User: The target is phosphoglycolate phosphatase from Gammaproteobacteria: MNIKQIDLTGVKGVIFDLDGTLVESSLNFTKMRDDVGCPHDQDILTFVDALSCVRTKANAHNAILRHELEDAQNAKWLEIGKAMIEKVQAHNLPMAIVTRNCRQATAIKVANNGIPIDYVLTREDAPAKPDPTALLMVANTWQLQPEDCLYVGDFIYDQQAAENAGMKWFLV
The starting design is an 81-residue minibinder: RRYRRAIRRVRRILRVALKAIRFHLKKLRKERALIAADGDNDEDVALYRASKRNLRKNIRRSRRQMRRYRRYLRRLLRAAR
Where does it sit?

Model: The structures and binding effects here are all computed, not measured. On binder helix 1, Ile13, Val16 and Ala20 lie along the target helix carrying Leu136, Met137 and Asn140. Binder Phe23 and His24 meet the target's Asp125 to Pro127 loop, and binder Leu34 rests against target Val54, Lys57 and Ala58. Helix 2 reaches target residues including Asn62 and Arg103.

User: With that as the working design, what does binder Ala37 to Ile do?

Model: It is expected to be about as strong a binder, so Ala stays. Both side chains touch target Val54 from late in helix 1, and the extra bulk finds no new partner.

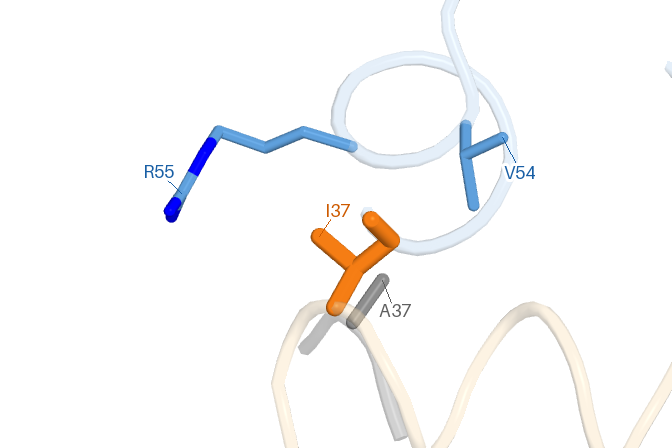
Ala37 to Ile near target Val54 and Arg55, with the old side chain gray, the new one orange and target residues blue. The close-ups each come from a single predicted structure, whose polar contacts are dashed; the text counts only contacts that most of the models share.

User: What about Ile13 to Asn, Leu34 to Trp and Asn54 to Asp?

Model: This variant is expected to be a weaker binder. The original residues meet target Asn140, the Val54 patch and Arg103, respectively, but the variant cannot be placed reliably. Trp may be too bulky, though any of the changes could be responsible.

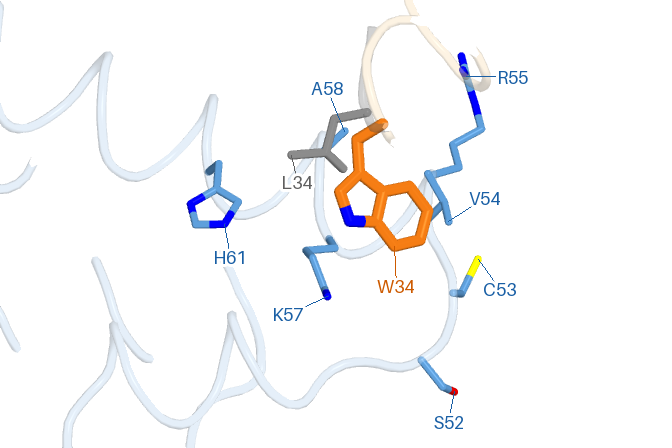
Leu34 to Trp, laid onto the earlier pose, near target Val54, Lys57 and Ala58.

User: And Ala20 to Leu, Phe23 to Met and Lys30 to Arg?

Model: A weaker binder is expected. Beforehand, Ala20 touches target Met137, Phe23 covers the target loop and Lys30 grazes target Asp49. No dependable pose emerges afterward, and this round cannot separate the three effects.

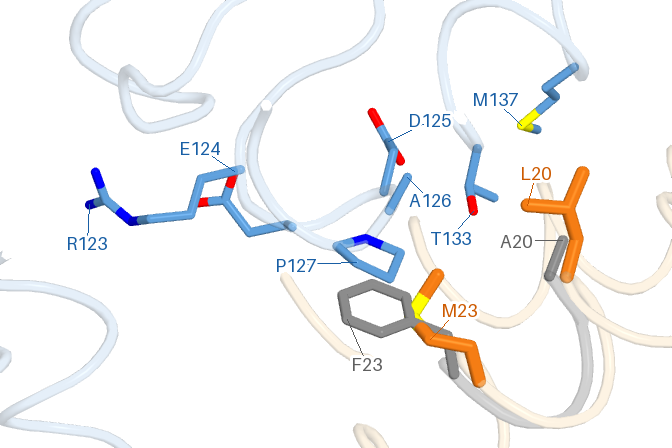
Phe23 to Met and Ala20 to Leu near target Pro127 and Met137.

User: How do Val16 to Ala, Phe23 to Tyr and Leu34 to Val fare?

Model: Together they are expected to make a weaker binder, and its position is uncertain. Shorter side chains may lose packing against target Leu136, Met137 and Val54, while Tyr adds a hydroxyl that needs accommodating.

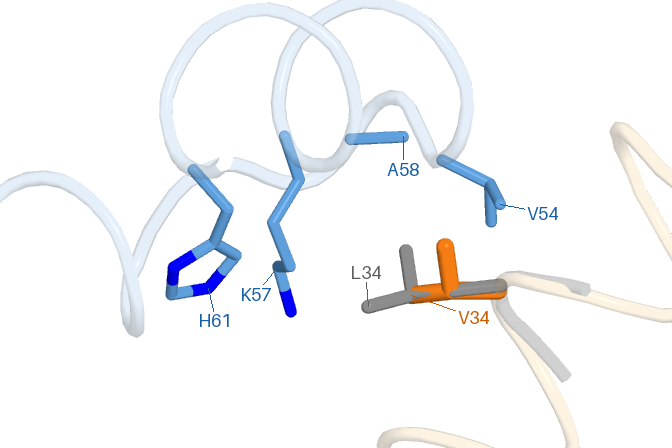
Leu34 to Val, overlaid on the earlier pose, near target Val54 and Ala58.

User: What of Phe23 to Val, Asp38 to Leu and Asn54 to Gln?

Model: The result is expected to be a weaker binder, with no trustworthy pose. Val probably cannot span target Asp125, Ala126 and Pro127 as the ring does, but the other changes may contribute.

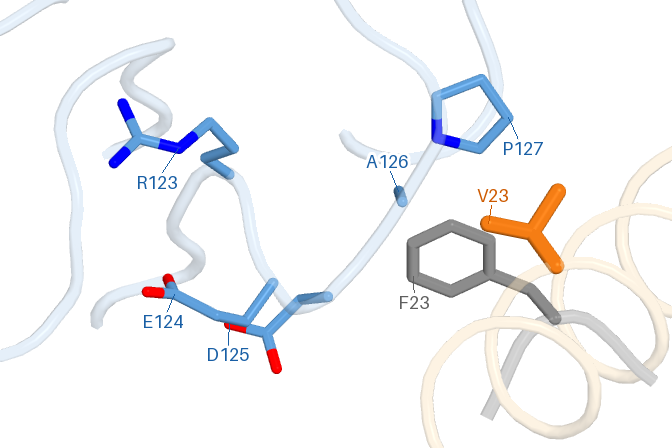
Phe23 to Val beside target Asp125, Ala126 and Pro127.

User: Does Asp38 to Glu alone matter?

Model: Predicted binding is about level, and Asp stays. This binder loop residue goes from brushing target Val54 and Ala58 to brushing Ala58, Asn59 and Asn62, keeping its charge and remaining peripheral.

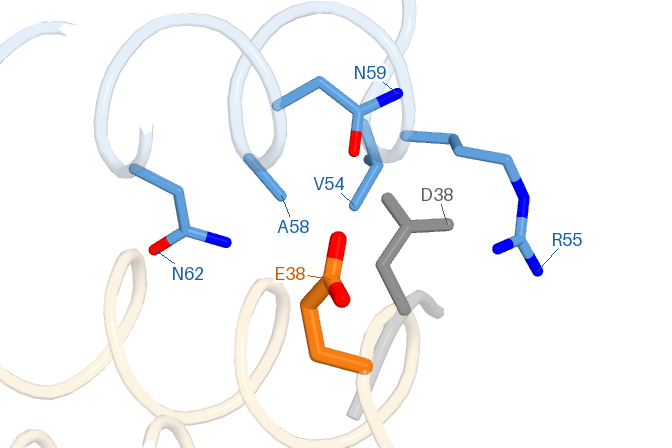
Asp38 to Glu near target Ala58, Asn59 and Asn62.

User: And Ile13 to Leu?

Model: That is expected to be a weaker binder. Ile rests against target Asn140, whereas the Leu variant has no clear placement. The two are equal in size, so Ile's branching near the backbone may suit this spot.

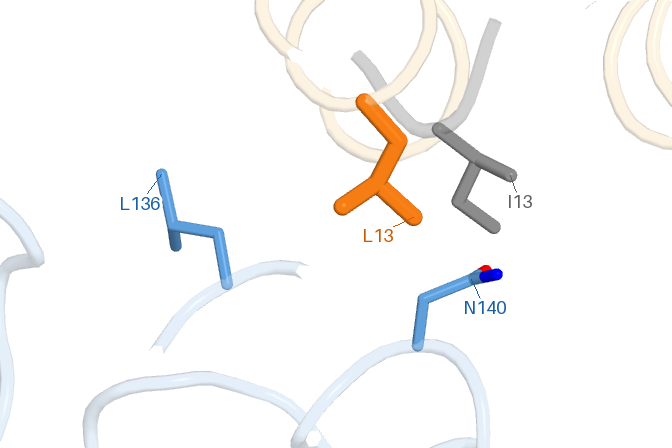
Ile13 to Leu beside target Leu136 and Asn140.

User: What happens with Ala20 to Tyr, Phe23 to Val and Asn58 to His?

Model: The expectation is a weaker binder. The changes remove the Phe23 ring and the Asn that hydrogen-bonds to target Asp125, and Tyr may crowd target Met137. Without a reliable pose, these explanations remain guesses.

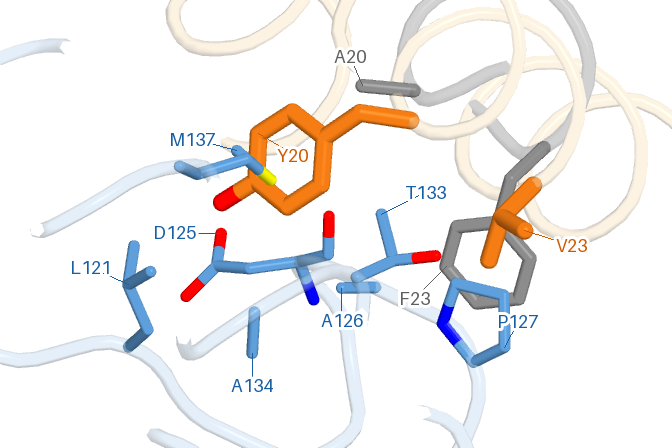
Ala20 to Tyr and Phe23 to Val, laid onto the earlier pose, near target Pro127 and Met137.

User: What about Asn54 to Asp by itself?

Model: It is expected to be a comparable binder, so Asn stays. On helix 2, Asn leans on target Arg103, while Asp holds no lasting contact despite its complementary charge. That contact seems to contribute little.

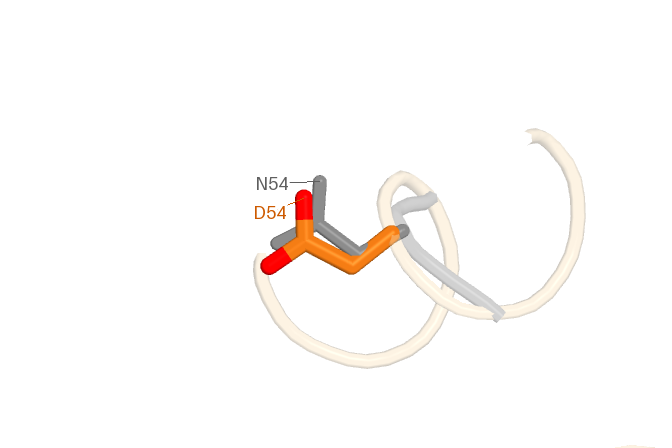
Asn54 to Asp, with the old binder laid onto the new pose and no target residue close enough to draw.

User: And Val16 to Phe, Lys19 to Arg and Tyr69 to Ala?

Model: This combination is expected to be a weaker binder. Val16 nestles against target Leu136 and Met137, Lys19 forms a salt bridge with target Asp131 and a hydrogen bond to Thr133, and binder Tyr69 has no stable target partner. Larger residues might disturb that fit, but the new pose is too uncertain to tell.

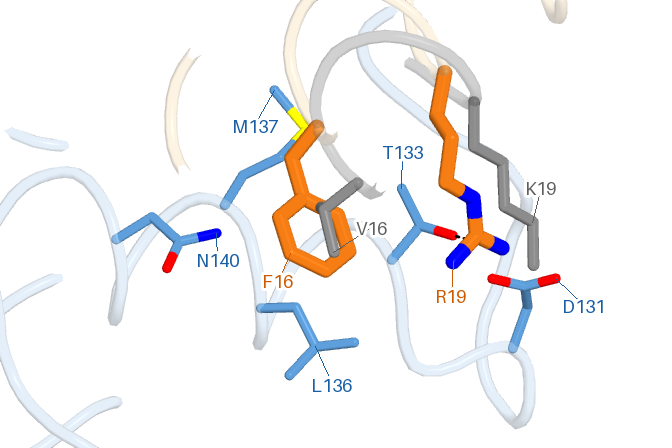
Val16 to Phe and Lys19 to Arg near target Asp131, Leu136 and Met137.

User: What does Ala20 to Leu do alone?

Model: It is expected to be a far stronger binder and becomes the working design. Ala reaches only target Met137, while Leu also reaches Ala126 and Thr133, probably filling a space between the target's loop and helix. The pose shifts: binder Arg12 gains hydrogen bonds to target Asn140 and the Leu144 backbone, and binder His24 loses its packing against target Asp125. The earlier setback with Leu20 therefore points to Met23, Arg30 or the combination.

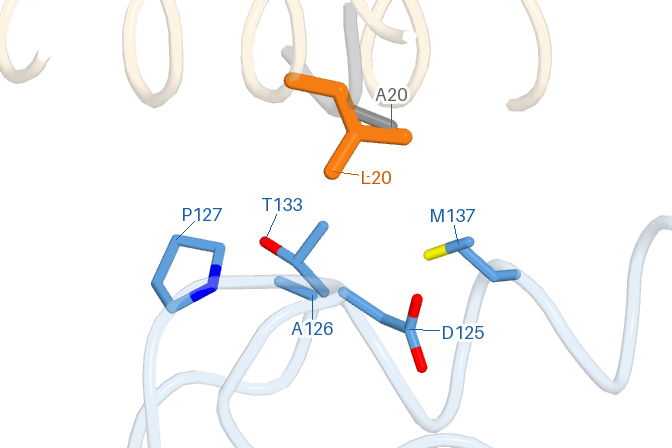
Ala20 to Leu among target Ala126, Thr133 and Met137.

User: From there, what about Phe23 to Asp?

Model: A far weaker binder is expected. Phe lies across target Asp125, Ala126 and Pro127, and with Asp no convincing pose remains. The likely cost is losing a broad nonpolar face while bringing negative charge near target Glu124 and Asp125.

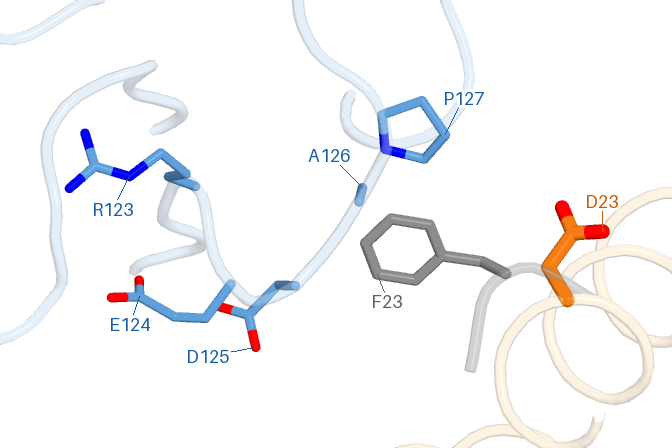
Phe23 to Asp beside target Glu124, Asp125 and Pro127.

User: And Arg12 to Gln?

Model: Expected binding hardly moves, so Arg stays. Gln keeps the contact with target Leu136 but loses Pro146 and both hydrogen bonds. This suggests that Leu20's benefit depends little on those bonds.

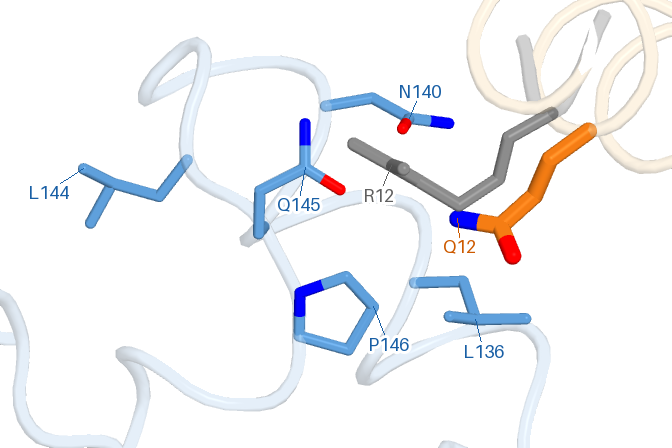
Arg12 to Gln near target Leu136, Asn140 and Leu144.

User: What does Leu55 to Asp do?

Model: This is expected to be a stronger binder, and the change is carried forward. Neither residue at this helix 2 position touches the target consistently, so direct contacts do not explain the gain. Elsewhere, binder His24 gains packing and a backbone hydrogen bond at target Asp125, and binder Asp44 bonds to target Asn62, while binder Arg12 releases target Leu144.

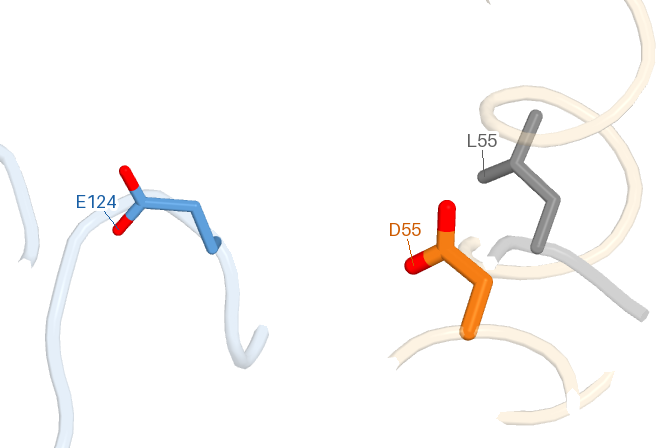
Leu55 to Asp with target Glu124.

User: How about Leu20 to Ile, His24 to Asp and Ala37 to Phe?

Model: They are expected to give a weaker binder. Ile keeps Leu's partners and Phe lies against target Val54 and Arg55, but Asp24 loses the hold His has on target Asp125. Charge repulsion is plausible, though not isolated. New hydrogen bonds from binder Arg12 and Lys27 to the target backbone apparently do not compensate.

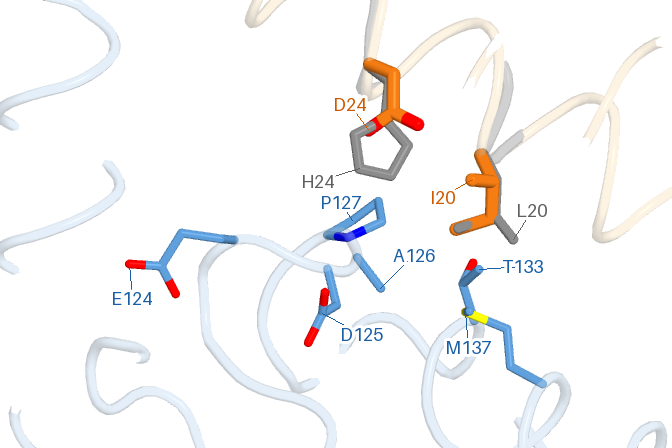
Leu20 to Ile and His24 to Asp near target Asp125, Thr133 and Met137.

User: And Arg9 to Phe, Ile13 to Val and Ser62 to His?

Model: The variant is expected to be a stronger binder, and all three join the working design. Where Arg9 only skims target Gln143 and Gln145, Phe settles against Asn140 and Gln143, whose flat amides can suit a ring. Val13 keeps Ile's branching and its contact with target Asn140. His62 lightly touches target Met137, where Ser has no steady partner. No single change can take the credit.

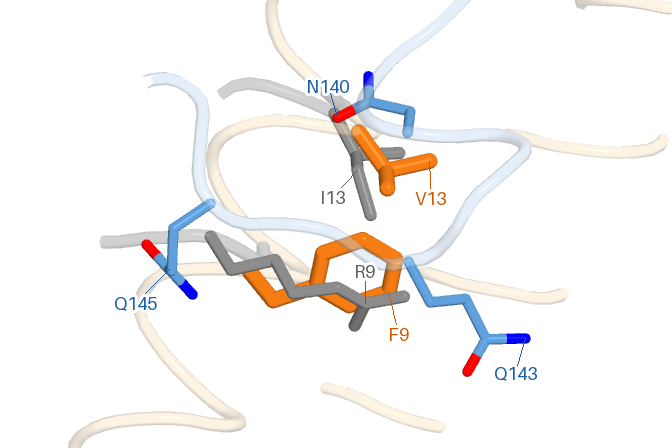
Arg9 to Phe and Ile13 to Val near target Asn140 and Gln143.

User: Which design comes out best overall?

Model: It carries Phe9, Val13, Leu20, Asp55 and His62: RRYRRAIRFVRRVLRVALKLIRFHLKKLRKERALIAADGDNDEDVALYRASKRNDRKNIRRHRRQMRRYRRYLRRLLRAAR
It is expected to be a far stronger binder than the start, and its interface is modelled with confidence.

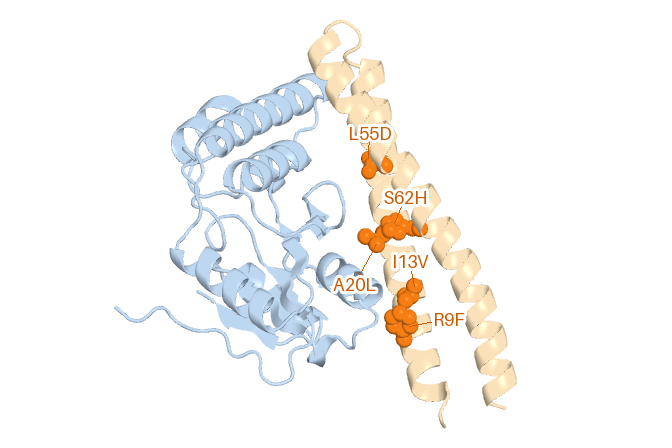
The final complex, with the target pale blue, the binder pale orange and side chains that differ from the start as orange spheres.

User: What does this target want from a binder?

Model: The predictions favor a nonpolar center on helix 1: Leu20 reaching target Ala126, Thr133 and Met137, and Phe23 covering the target loop. They also favor Asp at binder position 55, apparently indirectly, and Ile or Val at 13 against target Asn140. Combined changes give more tentative support to binder Phe9, Val16, His24 and Leu34, while positions 12, 37, 38 and 54 tolerate the single changes tried. The things to avoid are Leu at 13, losing the ring at 23, and acidic side chains at 23 or probably 24, facing target Glu124 and Asp125.